The starting design is a 63-residue, three-helix minibinder against a MarR family transcriptional regulator from Burkholderiales.

Target: MENMKTPTDSQLMAVSAALPVLARAYRAAADKVLAGYGLSQATAWPVILAGRLGDGLRQGALAEALGIEGPSLVRLLDHLVSAGLIERREDPSDRRARTLHLTESGQALRAKLEDVLTRIRRELFKGIDADDVAACLRVFEQLTLALAQGVPMPDGLRPEPAGTRAGRDGHALERAAGEKASGKP

Starting design: SIRDLIDILRRILKRGNLSPHIRRFAETFLRILEASENSDDKDDDSGRIARFVAKFIIFVLIV

Co-folded model of the target and the binder:
């Protein structure tokens, strides 16, 4: 052990167990506060994301951002259009393309929802050191890249220097981690 | 689709108030997705990984 500090198995288990619990609890807390504005989380998030991603977003892109199938999005958009928050427009050059546009009321609602979310974040992170948050972001970055390879072992993920593929076609080579990465004491 | 995800990441990167950490995430994942789109020999994992990366980024980084 050459002065390296490795997390203990207990620490790894605690973080791994906390991730799904915190994700659900955080979402539930945000949804509870947003409900006080008369909107469900299923209605509020399309408005928030359409505003964040900019005017003229395609329906398919919003469905991707929400993580839902296209037919579910159509029903949801019908409600938002009926509420006067979003308009659908046809692209004159491609009649099968529909773009989404927040109305003036939709932008006003989005601004209020963004302020609410900012206040929730400030309360939840109150008293947490900025260096601890930065460390957390570094951990999440590494976990995100490792999981994007489709294998939980981190040695299948390579840095992406100029001219080098991440792990040699990163997703596929994660499967080969057993013979390449494990051989280096 | 990968094309929609690339559009989303490019829209995120146009925001002027993006933190350096979030920008680096978005740029890294955009590079990965663009490489996958330009390959003539896309593997079966490209679509799955693309969906994971964009779902994680959009859900975590935008919220």
């Amino acid at each position: 052990m050459e002065n390296m500090k490795t997390p203990t198995d207990s620490q790894l288990m605690a973080v791994s167990a906390a991730l799904p619990v915190l994700a659900r609890a955080y979402r539930a807390a945000a949804d509870k506060v947003l409900a006080g504005y008369g909107l469900s989380q299923a209605t509020a998030w399309p408005v928030i994301l359409a505003g964040r991603l900019g005017d003229g977003l395609r329906q398919g892109a919003l469905a991707e951002a929400l993580g839902i199938e296209g037919p579910s999005l159509v029903r949801l958009l019908d409600h938002l259009v009926s509420a006067g928050l979003i308009e659908r427009r046809e692209d004159p050059s491609d009649r099968r393309a529909r773009t989404l546009h927040l109305t003036e009321s939709g932008q006003a609602l989005r601004a209020k929802l963004e302020d609410v979310l900012t206040r929730i974040r400030r309360e939840l992170f109150k008293g947490i050191d900025a260096d601890d948050v930065a460390a957390c972001l570094r951990v999440f970055e590494q976990l995100t890249l490792a999981l994007a390879q489709g294998v939980p072992m981190p040695d299948g993920l390579r840095p992406e220097p100029a001219g080098t593929r991440a792990g040699r076609d990163g997703h596929a080579l994660e499967r080969a981690a057993g013979e390449k990465a494990s051989g280096k004491p | 689709s990968i094309r929609d995800l690339i559009d989303i990441l490019r829209r995120i990167l146009k925001r002027g108030n993006l933190s350096p950490h979030i920008r680096r995430f978005a740029e890294t994942f955009l590079r990965i997705l663009e490489a996958s789109e330009n390959s003539d020999d896309k593997d079966d994992d490209s679509g799955r990984i693309a969906r994971f990366v964009a779902k994680f980024i959009i859900f975590v980084l935008i919220v």

Binder helix 1 lies along target L53 to E64, with R11 hydrogen-bonding to the backbone from L53 to G56. Helices 2 and 3 bring phenylalanines against target F140 to A148, and the C-terminal V63 reaches target R121. All structures and rankings here come from computer prediction, with nothing measured at the bench.

The first mutant, R11K, R15Q and D43N, ranks lower than the start. The prediction cannot place it reliably. Lysine keeps the charge of R11 but lacks its branched guanidinium group, which may be needed to reach the target's backbone carbonyls.

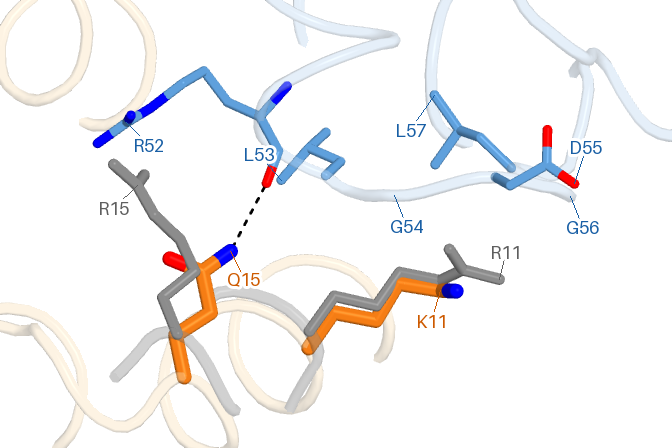
R11K and R15Q beside target R52 to L57, with old side chains gray, new ones orange and the target blue. Dashes in these pictures mark polar contacts in a single prediction; the text follows the consensus of the predictions, so the two can differ.

With S46T, F56L and I62F, the mutant ranks higher and becomes the working design. I62 only grazed target L49 and R52, whereas F62 rests against W45 and L49, a hydrophobic patch suited to an aromatic ring. L56 gives up the contact with target T144, and T46 stays off the interface. The new ring is a plausible cause, though it is not tested alone.

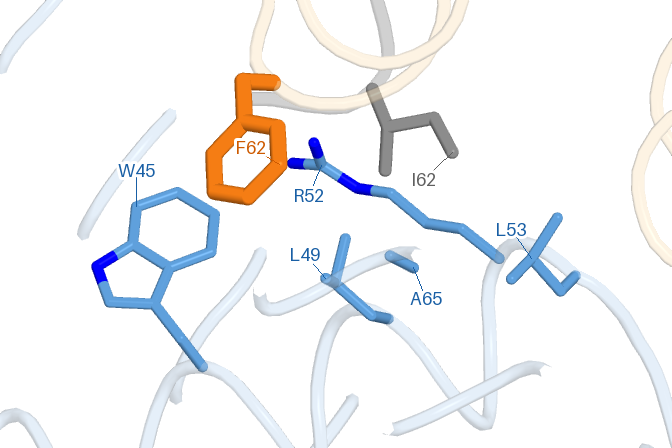
I62F near target W45, L49 and R52.

R11M, R15E and F59Y together rank far lower, and no dependable binding arrangement emerges. Methionine cannot donate the hydrogen bonds of R11, nor glutamate that of R15 to the target's R52 backbone. F59 had been lying against target F140 and E141.

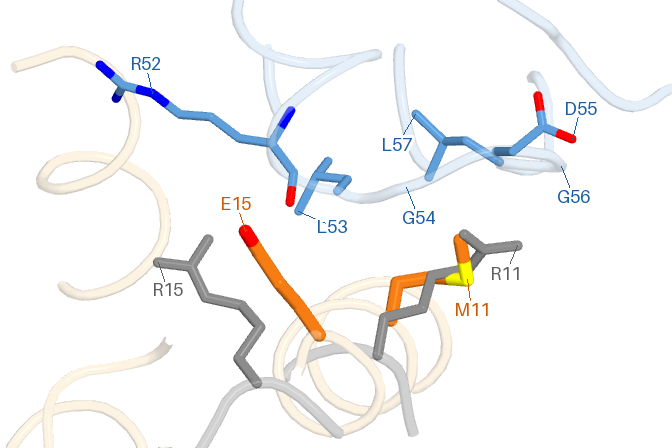
R11M and R15E beside target R52 to L57.

The mutant carrying R3L, R11A and F52Y ranks lower. A11 still touches target L53 but makes no hydrogen bonds, L3 loses the salt bridge to target D94, and Y52 leaves target A148. The binder settles differently, with each replaced position contributing less.

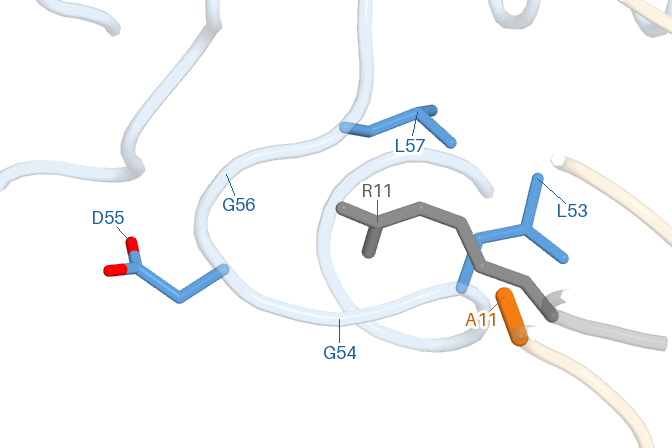
A close-up of R11A at target L53 to L57.

D7E, R15N, F29Y and R48E yield a mutant that ranks higher, and all are carried forward. E7 keeps the aspartate's hydrogen bond to the target's R58 backbone. The shorter N15 bonds to the backbone of target L53 instead of R52, and Y29 adds a bond to that of A148, while E48 makes no lasting contact. The binder also moves, bringing I8 against target A65 and L61 against target L49, so the gain may be shared.

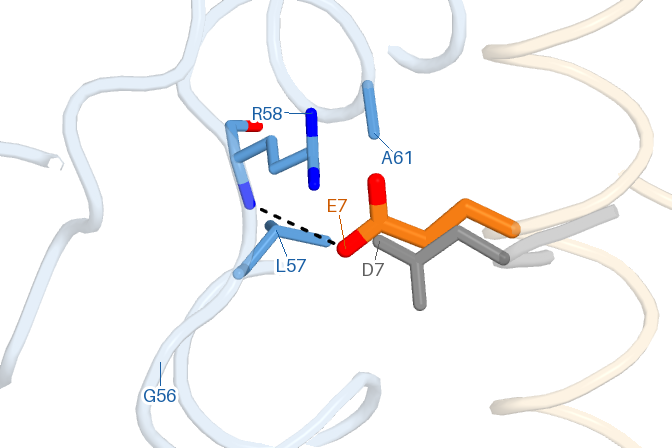
D7E alongside target G56, L57, R58 and A61.

Three tryptophan replacements, E7W, V60W and F62W, rank far lower. W7 spreads over target L53 to A61 but drops the bond to R58. W60 reaches target F140, and W62 holds most of the phenylalanine's contacts. The binder is displaced and R11 loses its bond to target G54, suggesting that added bulk compensates poorly for disturbed hydrogen bonds.

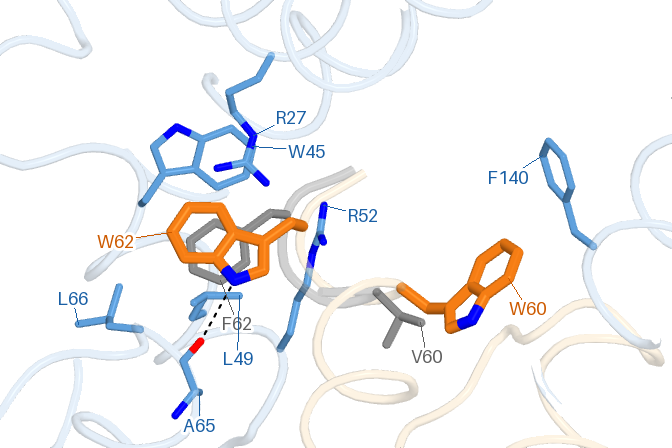
F62W and V60W with target W45, L49, L66 and F140.

Next, L5Q, G16M and H21A rank higher, giving a new working design. L5 merely leaned on target E64, while Q5 also hydrogen-bonds to it, a better match for a carboxylate. A21 nestles among target E141, T144 and L145, where histidine met only E141, and its backbone bonds to E141, as does the nearby binder S19. The smaller side chain probably lets helix 2 approach more closely. M16 just brushes target R52.

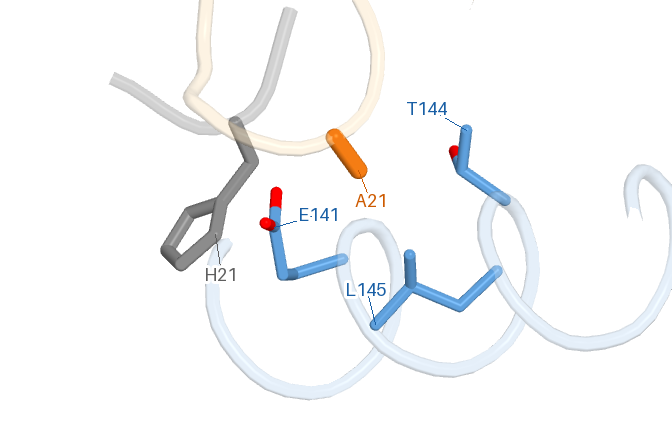
H21A facing target E141, T144 and L145.

Combining R11H, M16L and E48R leaves the mutant ranked far lower. H11 bonds to the target backbone at L53 but not at G54 to G56, presumably for lack of reach. L16 and R48 make only glancing contact. The binder repositions, and its D4 loses a salt bridge to target R58.

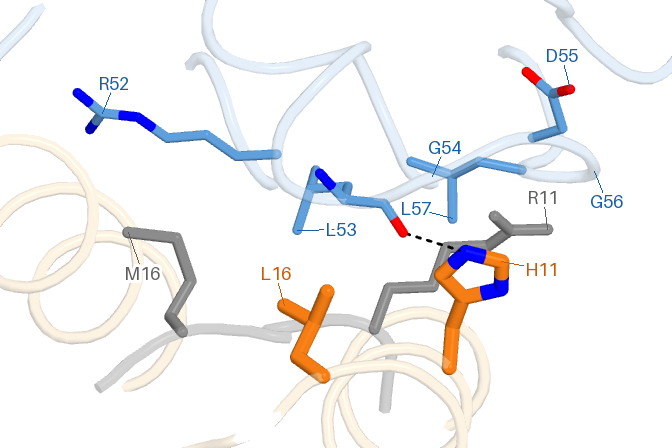
R11H and M16L near target R52 to L57.

The mutant with I8V, A50Y and A54R ranks higher and takes over as the working design. V8 stays on target A61 and A65 but releases E64. The two alanines had no stable partner, whereas Y50 now hydrogen-bonds to target E64 and R54 to the backbone of target G67. These new links from helix 3 may outweigh the lost bond between V63 and target R121.

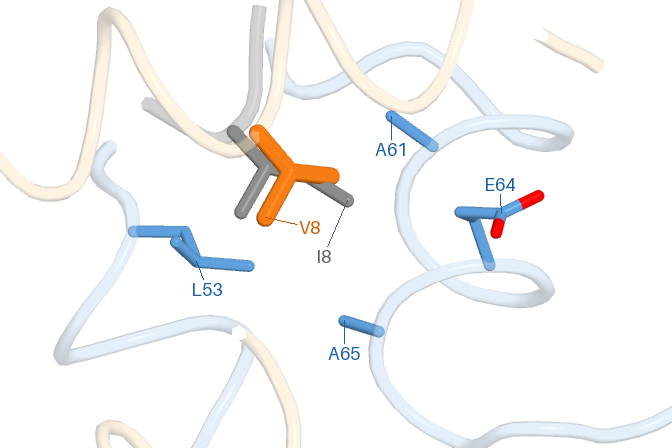
I8V against target A61, E64 and A65.

I22Q, D44P and K55R rank lower. Q22 skims target T144 as isoleucine did, P44 is off the interface, and R55 loses a faint contact with target A177 and G178. Binder R54 even gains a salt bridge to target E64, so the contacts do not explain the drop. Proline in helix 3 or a polar residue at 22 might unsettle the binder's fold.

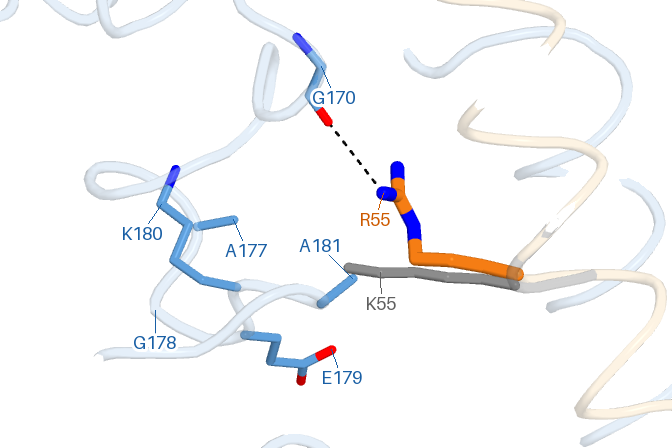
K55R near target A177 and G178.

A mutant combining Q5F, R11Q, S19T and L61R ranks far lower. Its position on the target is too uncertain to read contacts from. Phenylalanine cannot make the Q5 bond to target E64, glutamine is shorter than R11 and uncharged, and R61 puts a charge where leucine met the target's nonpolar L49, L53 and A65. Any of these could be responsible.

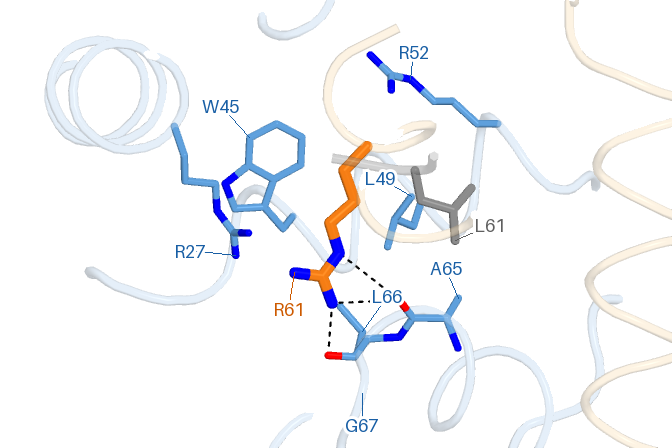
L61R with target W45, L49, R52 and A65.

S1Y, R11S and A21H also rank far lower. Y1 loses the backbone bond to target E64, and S11 retains only a nonpolar contact with target L53. Restoring histidine at 21 gives up target T144 and L145 and the backbone bond to E141. Both main contact regions thin out as the binder moves.

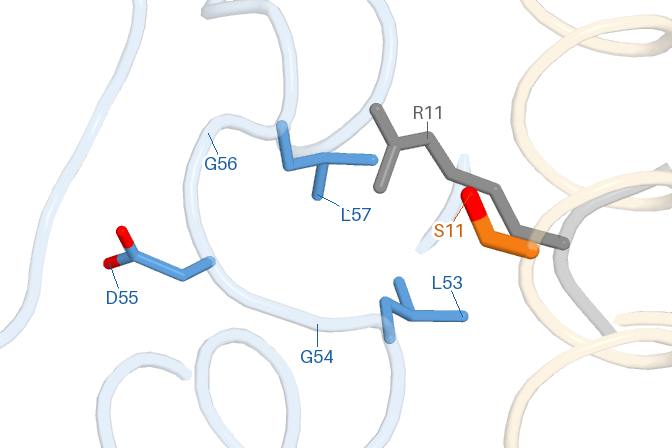
R11S next to target L53 to L57.

With R11H, R24F and F25E, the ranking is far lower. Histidine again reaches the target backbone only at L53. F24 remains marginal at target L145, and E25 sets a carboxylate against target T144 and A148, probably an awkward place for a charge. Both H11 mutants fall sharply with different companions, which points toward position 11.

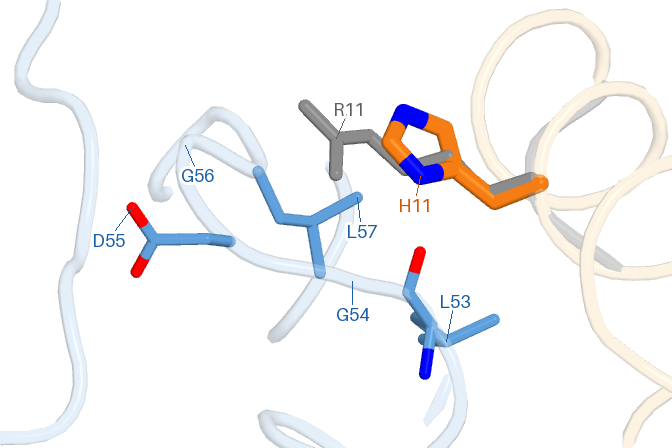
R11H at the target's L53 to L57 segment.

The replacements V8F, M16E, S19V and K55F rank far lower. F8 trades target A61 for L53, and V19 lacks the hydroxyl that bonded to target E141. E16 and F55 find no partner. Binder Q5 and A21 lose their hydrogen bonds too, as might happen if the large ring levered the binder out of place.

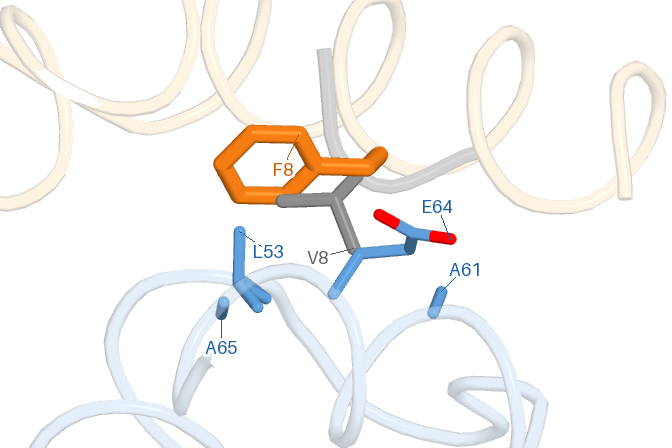
V8F among target L53, A61, E64 and A65.

D4I, V8T, R24V and R54Y produce a mutant that ranks far lower. I4 keeps the aspartate's contacts without its like charge near target E64, but the more polar T8 hardly engages the target, and V24 does not at all. Y54 swaps target G67 for E64, while binder S1 and Q5 lose their bonds to E64. Helix 1 appears less well seated.

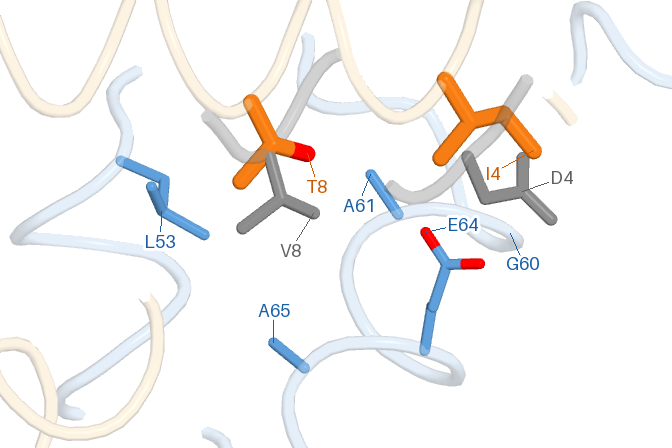
D4I and V8T beside target G60, A61, E64 and A65.

A mutant with D4K, A21H, I58Q and F62W ranks lower. K4 forms no salt bridge with target E64 despite the opposite charge, and it leaves target A61. H21 now only grazes target E141, and Q58 loses the isoleucine's light contacts. W62 keeps its hydrophobic partners and bonds to the target's A65 backbone, but binder V8 slips off A65 and L61 off target L49.

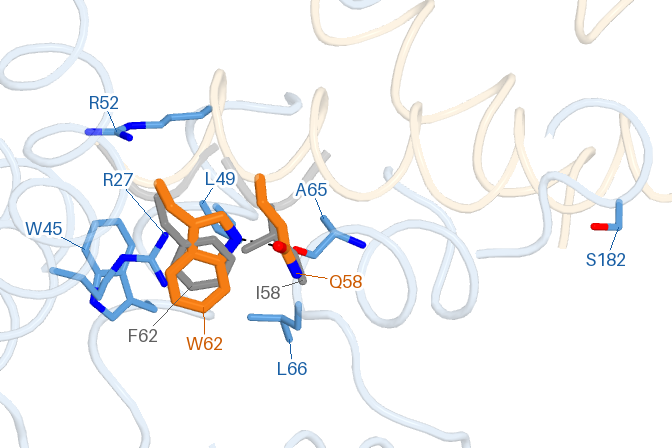
F62W and I58Q with target R27, W45, L49, A65 and L66.

E7D, R24Q and L61A rank far lower. D7 misses the target's R58 backbone, although aspartate reached it in an earlier design, so the useful length seems to depend on how the binder sits. A61 in the binder keeps target L49 but loses L53 and A65, likely leaving a hydrophobic gap. Q24 changes little.

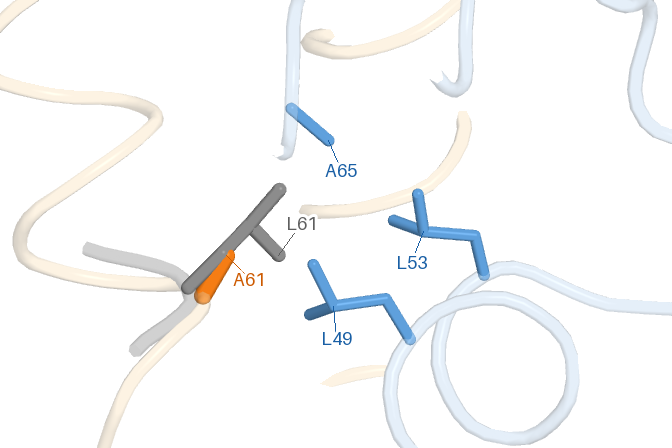
L61A opposite target L49, L53 and A65.

The best design overall is the one completed by I8V, A50Y and A54R. It also retains S46T, F56L, I62F, D7E, R15N, F29Y, R48E, L5Q, G16M and H21A. It ranks far higher than the start, with a confidently predicted interface.

Final design: SIRDQIEVLRRILKNMNLSPAIRRFAETYLRILEASENSDDKDDDTGEIYRFVRKLIIFVLFV

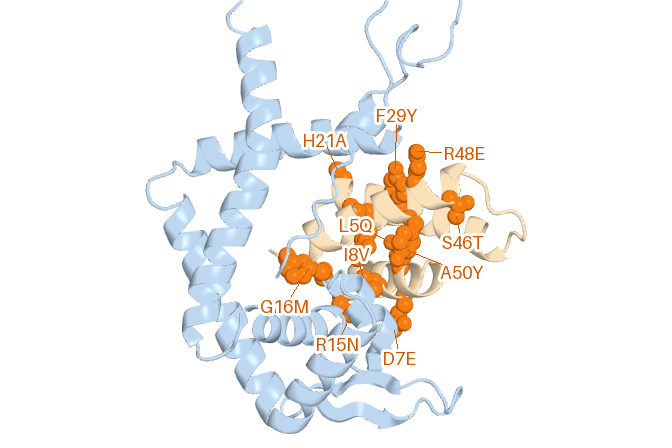
The final complex, with the target pale blue, the binder pale orange and side chains that differ from the start as orange spheres.

The predictions favor, most consistently, arginine at binder position 11, bonding to the target backbone from L53 to G56. Every mutant lacking it ranks lower, though all carry other replacements as well. Binder E7 and N15 extend this backbone recognition to target R58 and L53. Target E64 suits neutral hydrogen-bond donors such as Q5 and Y50, with R54 reaching G67 nearby.

The favored nonpolar contacts are a compact valine at binder position 8 over target A61 and A65, leucine at 61 against L49, L53 and A65, and phenylalanine at 62 against W45, L49 and L66. Along target E141 to A148, the preferred combination is serine at 19, a small residue at 21 and phenylalanine at 25. As far as these combined replacements can show, it is best to avoid large rings at binder positions 7 and 8, histidine at 21, charge at 25 or 61, and a shortened side chain at 61.